The target is an Fe2OG dioxygenase domain-containing protein from Burkholderiaceae, possibly just one domain of it. Its site consists of short stretches of strand and the loops beside them, offering exposed backbone, histidines, charged groups and some hydrophobic surface.

Target sequence: MGLLFEQSRLERVRTWAIANKQRFRPNGFGRQFALLQEFPDVPDAIWDIKRDVVAHFGLHDLPQEPLYRDLCGVITEGGAVHPHRDSNQGMLVHTRFNVMVSRPDGGGVPMIDGMLVDVPEGGIFRVDAGLLTHSCTPVIGARPRIILSFGFLSPLDRFSGLPFCISTP

The starting design, a 77-residue minibinder: MTIEEKIELLEDNSMVEIDKDGNIIGGKVYEKDEETLNYIIADRESEGNTVEVEKVEDKYLVFAFDEDGELVALYLI

This is the structural model for those sequences.
Amino acid sequence: MGLLFEQSRLERVRTWAIANKQRFRPNGFGRQFALLQEFPDVPDAIWDIKRDVVAHFGLHDLPQEPLYRDLCGVITEGGAVHPHRDSNQGMLVHTRFNVMVSRPDGGGVPMIDGMLVDVPEGGIFRVDAGLLTHSCTPVIGARPRIILSFGFLSPLDRFSGLPFCISTP
Amino acid sequence: MTIEEKIELLEDNSMVEIDKDGNIIGGKVYEKDEETLNYIIADRESEGNTVEVEKVEDKYLVFAFDEDGELVALYLI
Repeated sequence: MGLLFEQSRLERVRTWAIANKQRFRPNGFGRQFALLQEFPDVPDAIWDIKRDVVAHFGLHDLPQEPLYRDLCGVITEGGAVHPHRDSNQGMLVHTRFNVMVSRPDGGGVPMIDGMLVDVPEGGIFRVDAGLLTHSCTPVIGARPRIILSFGFLSPLDRFSGLPFCISTP
Repeated sequence: MTIEEKIELLEDNSMVEIDKDGNIIGGKVYEKDEETLNYIIADRESEGNTVEVEKVEDKYLVFAFDEDGELVALYLI
């Protein structure tokens, strides 16, 4: 059964992100992010969302990914993510659970292991970042892609056979 | 660890990130793609880094430096 966040909760995050994105760190063309543990005045709504993601997917026993931990990412028109994998930690896979806070009018589509993943606004997608090549298609139009990304370290087969996105209405 | 020692640790089509103390703190592995080098240069320059590229045999060694001239990333592509 999927988890889909309501627009009222997403709007609080979008408003904060848009108001603060000039303070985010640049991360390539059209891309910037905030490390949430280090950013001032992060809204409680973000941590409430993380709590719900952790509870829904049973993530309490997983260590936090140590480099980026939790972040808010913004991609504006023309920005994209080049195909890559991220570093694991020993035997544990760098794994991210991402909430689609703002879905662009076109593009900005996650690609994981060669497959485009259709993620509704308020939906959650998992990226096995240390295991599977992933990317994001260029954002089209003025509405940015905004995600909350919560990073964990997981055993290799912890999510084996599960879909990347289960966010059904 | 010296720069030369860091270069010796690089795997093909990979990169490492380097903190202010010179420690390796993470990395990425890229798909083998003729556009990867250009993407990396554009990415780093958009972050305000100075990028230097050295051809080594049939690959490229890419250095990214911050505003203070400190090495912050190293790639073998």

All structures and binding outcomes here are computed, and none is measured in the laboratory. I mark target residues as such; the others belong to the binder.

At the start, the binder's second strand pairs with the target backbone, G27 with target S87 and V29 with target R85. K28 lies against target H84, and Y30, in the following loop, against target H82 and H84. The second helix runs from target H82, which T36 and Y39 meet, to the target's P26–G28 stretch, covered by D43, S46 and E47.

Round 1 combines E17->N in the first strand with E47->P in the second helix. Predicted binding deteriorates sharply against the starting design, our reference. E17 hydrogen-bonds to target Y68 and E47 rests on target P26 and N27, but the variant cannot be placed reliably, so its contacts are unknown. Proline may disturb the helix, though the edits cannot be separated. Both are dropped.

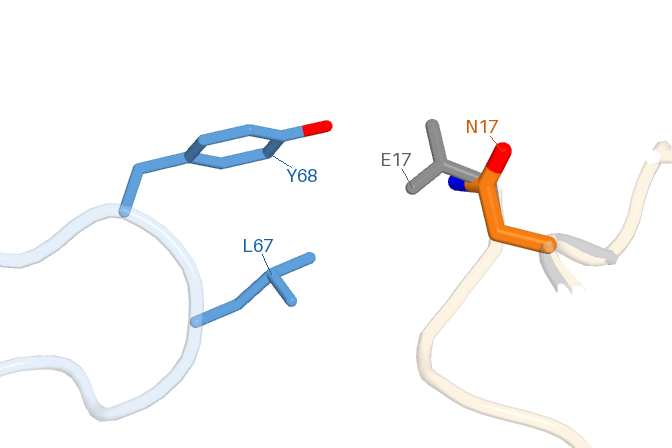
E17->N near target L67 and Y68, laid onto the reference pose, with the old side chain gray, the new one orange and target residues blue. The close-ups each come from a single predicted structure, whose polar contacts are dashed; the text goes by what most predictions agree on, which may be fewer bonds.

Round 2 makes T36->Q, D43->E and E47->H, all in the second helix. With these included, the binder is expected to fall far short of the reference. The original residues hydrogen-bond to target H82 and cover target P26 to G28, while the variant has no trustworthy placement. Bulkier side chains may fit poorly along this face, but that is a guess, and none is kept.

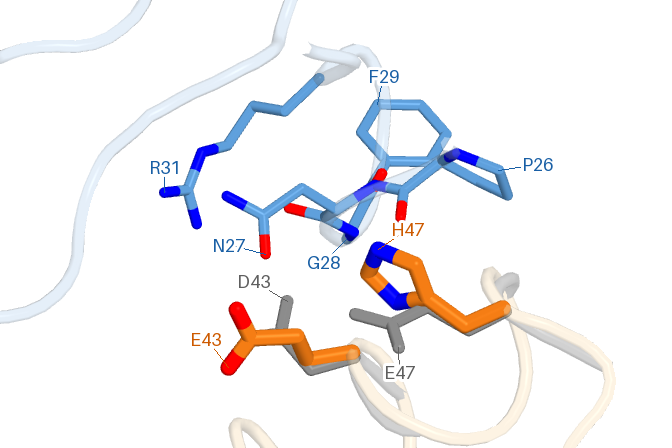
E47->H and D43->E, laid onto the reference pose, beside target P26 to F29 and R31.

Round 3 tries the loop edit Y30->Q alone. Modelled with the target, the variant looks a much weaker binder and is discarded. Its position is uncertain, but the likely cost is the aromatic ring, which gives target H82 and H84 a broad, flat surface that a flexible glutamine cannot supply.

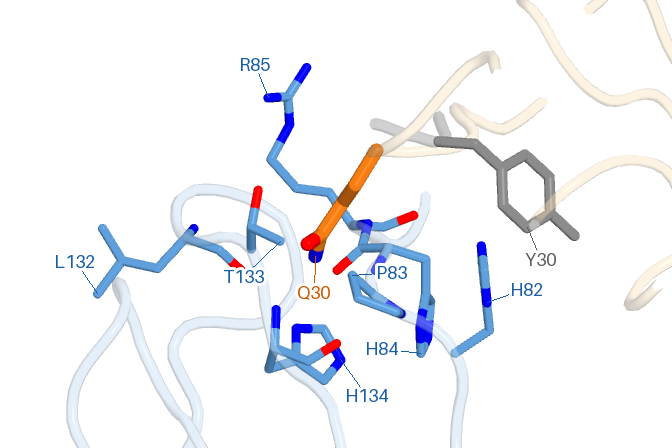
Y30->Q, laid onto the reference pose, with target H82 to R85 and L132 to H134.

Round 4 shortens a side chain in the second helix with E47->D. By prediction, this variant should bind more tightly than the reference, and it takes over that role. D47 keeps the contact with target P26 and N27 and adds a hydrogen bond to the backbone of target G28, while S46 settles against target F29. The shorter arm probably holds the carboxylate at a better distance from the backbone. The gain comes even though the hydrogen bonds from T36 to target H82 and from Y39 to target R31 drop out of this model.

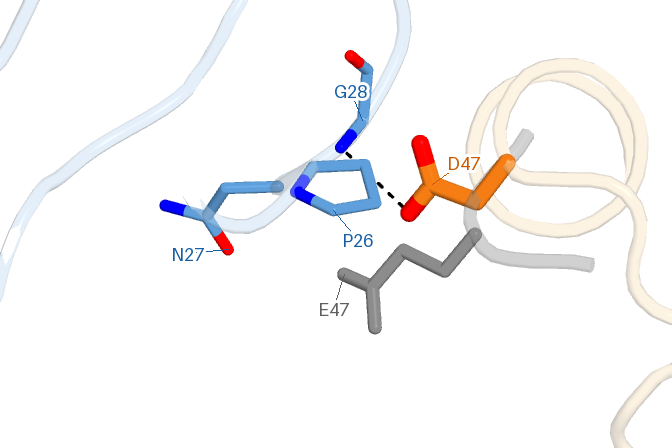
E47->D beside target P26, N27 and G28.

Round 5 pairs E11->K in the first helix with I24->V in a loop. Predicted affinity improves, and both edits join the reference. Position 11 makes no lasting contact either way, and V24 only grazes target L67. The main changes are elsewhere: the G27 backbone bonds to target Y68, K28 forms a salt bridge with target D86, and Y30 regains target H82, while E31 loses its hold on target T133. This suggests a small reseating of the binder, which I cannot assign to either edit.

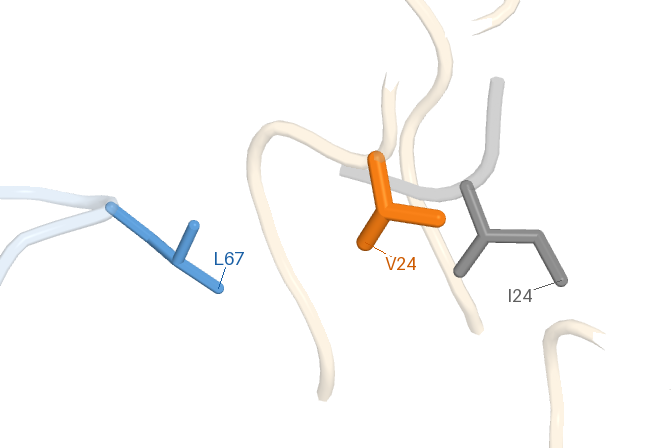
I24->V beside target L67.

Round 6 brings I25->V and G27->L in the second strand, and F65->Y in the fourth. Computed binding improves, and this becomes the reference. L27 lays its side chain on target L67, keeps the backbone bonds that glycine makes to target Y68 and S87, and bonds further to that serine. Position 25 still only brushes target L67 and Y68, and position 65 stays out of the interface. Covering one leucine with another is the plausible gain, though it is not isolated. The bond from E17 to target Y68 disappears, so it seems dispensable.

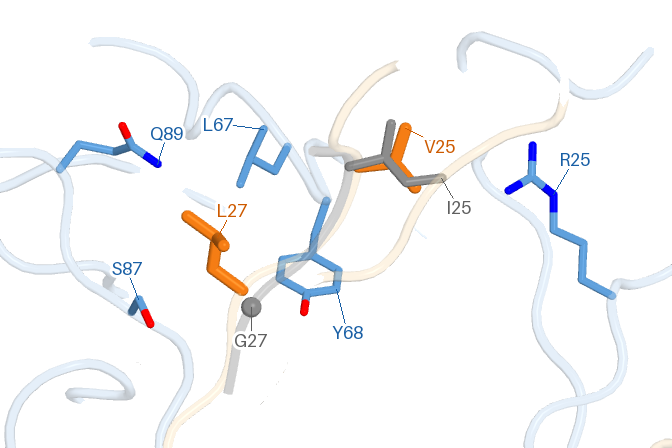
G27->L and I25->V with target R25, L67, Y68, S87 and Q89.

Round 7 puts L27->R and K28->E into the second strand. Carrying this pair, the binder is predicted to underperform the reference, which stands. R27 still lies on target L67 and pairs with target S87. E28 stays against target H84 and gains a hydrogen bond to target Y68, but the salt bridge to target D86 gives way to neighbouring negative charges. That repulsion is a likely cost, along with a lost bond from N13 to target S87.

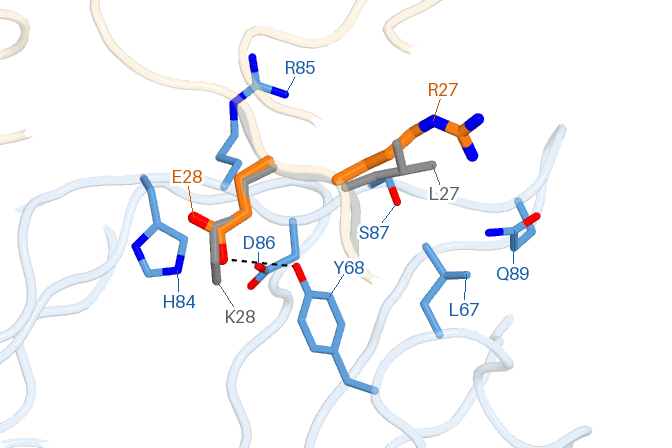
L27->R and K28->E with target L67, Y68 and H84 to S87.

Round 8 makes V62->I in the fourth strand. The modelled variant seems about the same as a binder, so V62 stays. Neither residue engages the target consistently, which probably explains why the extra methylene matters so little.

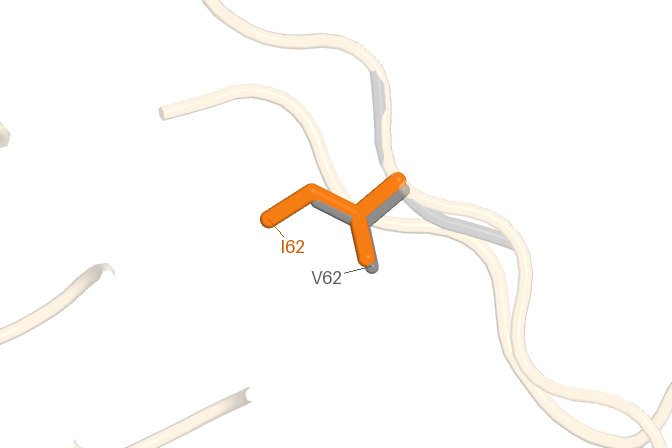
V62->I, with no target residue near enough to draw.

Round 9 combines L27->I with K28->E. The variant is expected to bind far less tightly than the reference and is set aside. E28 again sits near target D86, and N13 again loses its bond. I27 keeps the backbone pairing but leans on target S87, giving up target L67 and the backbone bond to target Y68. Since round 7 shares K28->E and loses less, isoleucine appears to suit this spot less than arginine does, perhaps because it branches right beside the backbone.

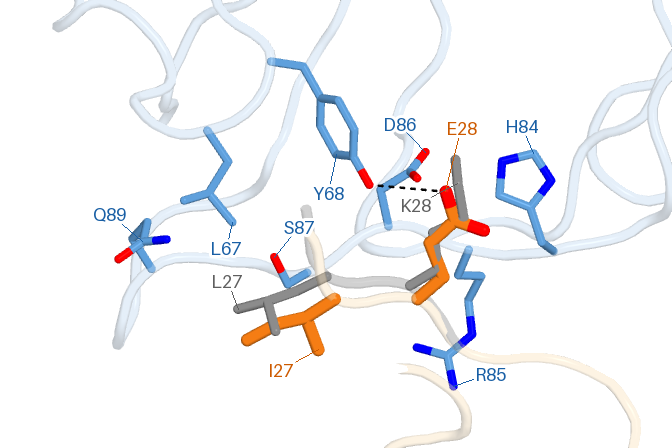
L27->I and K28->E with target L67, Y68 and H84 to S87.

Round 10 restores a starting residue in the second strand with V25->I. Predicted affinity is essentially unaltered, and the reference keeps valine. Both side chains skim target L67 and Y68, and isoleucine also just reaches target R25. This suggests that I25->V contributes little in round 6.

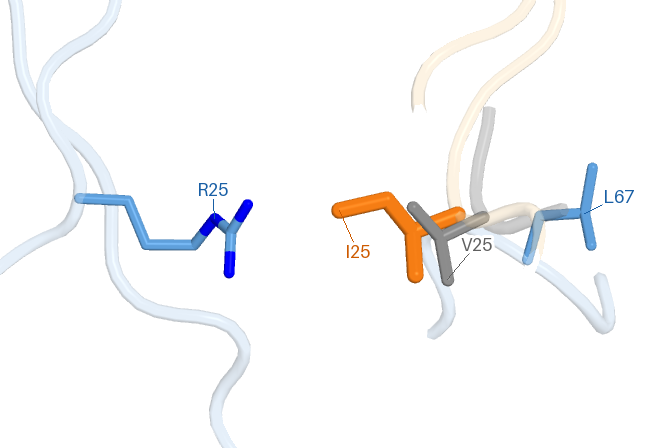
V25->I near target R25 and L67.

Round 11 tries Y39->R in the second helix. Modelled binding deteriorates, so tyrosine stays. Arginine still rests on target H82 but loses the hydrogen bond to target R31, present again in the reference, and its positive charge is probably unwelcome near another arginine. Contacts around target H82 also shift: D43 gains a hydrogen bond to it, while Y30 loses its packing there and T36 its recovered bond.

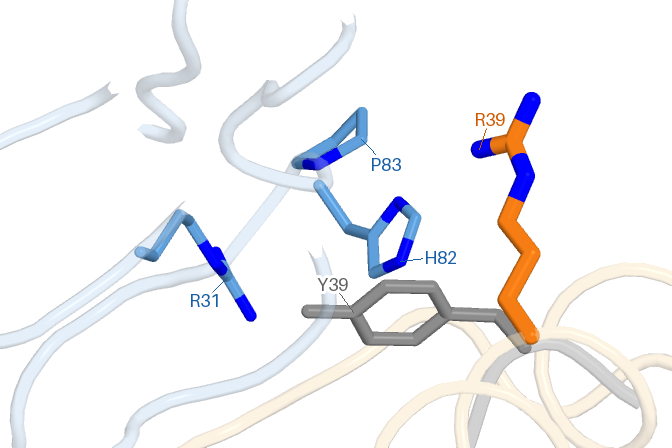
Y39->R with target R31, H82 and P83.

Round 12 spans strand, loop and helix with L27->I, Y30->Q and D47->S. With these in place, the binder is predicted to trail the reference badly, and none is adopted. I27 does reach target L67 here, but lacks the backbone bond to target Y68. Q30 keeps target H84 and loses target H82, and S47 touches target G28 without bonding to it. The K28 salt bridge and the N13 and T36 hydrogen bonds go too. Round 3 makes Y30->Q a suspect, although each edit may contribute.

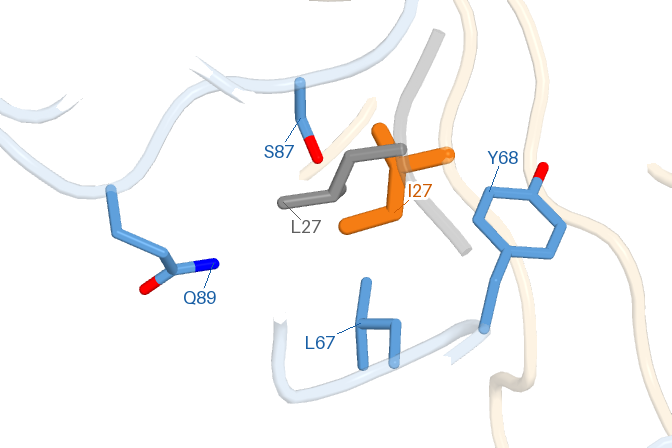
L27->I with target L67, Y68, S87 and Q89.

Round 13 makes K28->P in the second strand, D47->E in the second helix and E70->K in a loop. In the modelled complex this appears a far weaker binder, and it is dropped. P28 retains only glancing contacts and no salt bridge, and its neighbour L27 loses the backbone bond to target Y68 and the pairing with target S87. Proline probably distorts the strand. E47 still bonds to the backbone of target G28 but leaves target P26, and S46 loses a bond to the backbone of target F29. Position 70 has no persistent contact before or after.

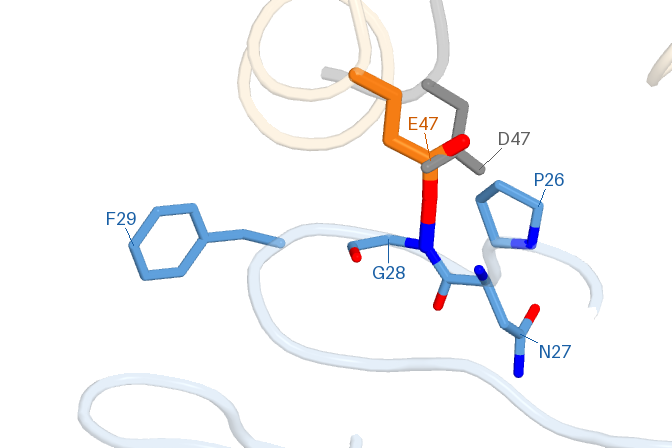
D47->E beside target P26 to F29.

Round 14 changes adjacent positions in the second strand, V25->M and G26->E. By prediction, the variant should bind much less tightly, so the reference holds. Where the old residues only brush target L67 and Y68, M25 now lies against target R25 and E26 against target Y68. L27 comes to rest on target S87 but loses backbone hydrogen bonds to target Y68 and S87, and N13 loses its bond too. I infer that the added bulk displaces the strand, costing more than the new contacts return.

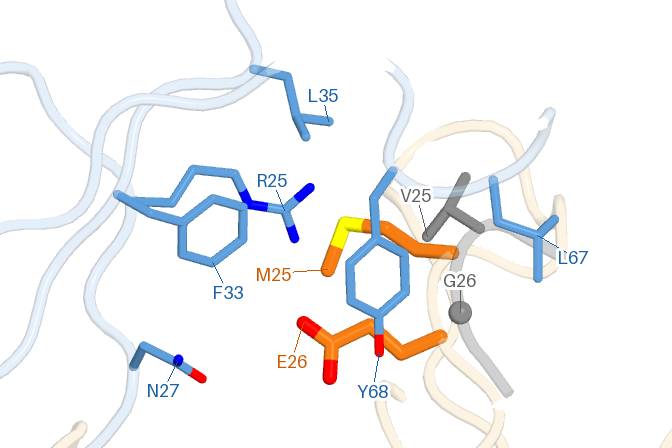
V25->M and G26->E with target residues including R25, L67 and Y68.

Round 15 places Y39->Q and D43->L in the second helix. Predicted affinity is severely compromised, and neither is kept. Q39 touches and hydrogen-bonds to target H82, L43 covers target G28 and F29, and A42 also meets that phenylalanine. However, target R31 loses both its hydrogen bond from Y39 and the salt bridge that D43 makes in the reference, and the bond from D43 to the backbone of target F29 goes as well. Hydrophobic contact apparently cannot pay for taking away these polar partners.

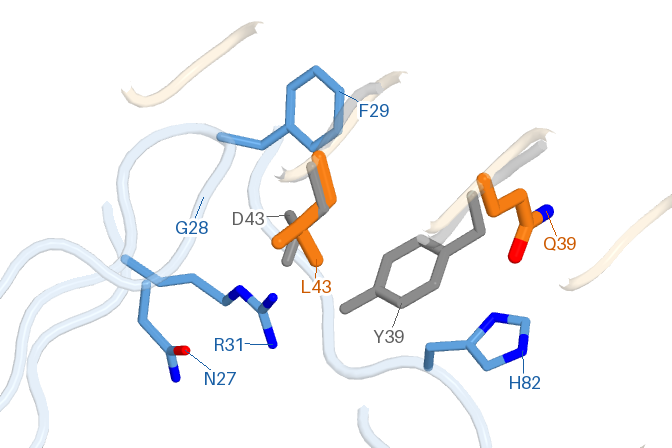
D43->L and Y39->Q with target G28, F29, R31 and H82.

Round 16 removes a hydroxyl in the loop with Y30->F. Computed binding remains comparable, and the reference keeps tyrosine. Phenylalanine lies against target H82 and H84 just as tyrosine does. Taken with round 3, this points to the ring as the useful part.

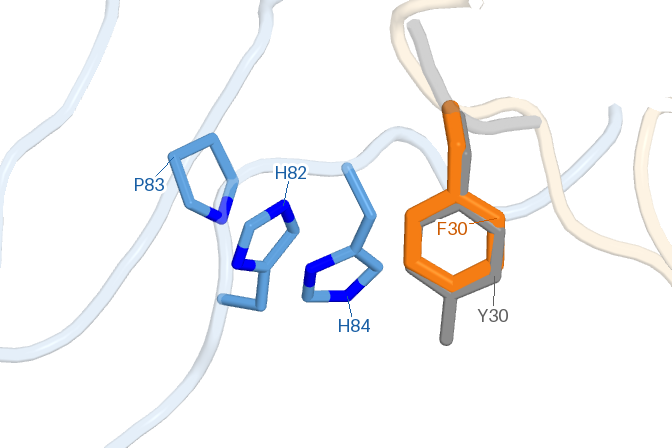
Y30->F with target H82, P83 and H84.

The best design overall is the one from round 6, predicted to bind far better than the start. It carries E11->K, I24->V, I25->V, G27->L, E47->D and F65->Y.

Final sequence: MTIEEKIELLKDNSMVEIDKDGNVVGLKVYEKDEETLNYIIADRESDGNTVEVEKVEDKYLVFAYDEDGELVALYLI

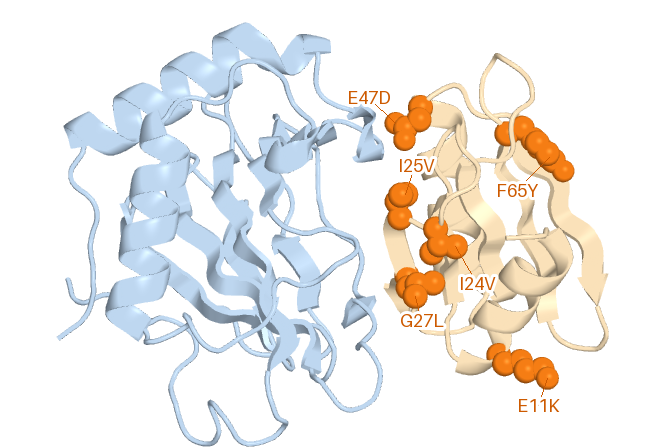
The whole final complex, with the target pale blue, the binder pale orange and side chains that differ from the start as orange spheres.

For this target, the predictions favor an undistorted strand whose positions 27 and 29 pair with the backbone of target S87 and R85, supported by a hydrogen bond from N13 to target S87. Leucine is the preferred residue at 27, against target L67, and lysine at 28, beside target D86, though both readings rest on combined edits. Position 30 wants an aromatic ring against target H82 and H84, and either tyrosine or phenylalanine serves.

Along the helix they favor polar side chains of the appropriate reach: T36 at target H82, Y39 and D43 as partners for target R31, S46 at target F29, and aspartate over glutamate at 47, by the backbone of target G28. Valine and isoleucine are interchangeable at 25 and 62. Single edits argue against glutamine at 30 and arginine at 39. Combined edits suggest also avoiding proline in the contacting strand or helix, isoleucine at 27, an acid at 28, long side chains at 25 and 26 together, and anything that strips target R31 of its partners.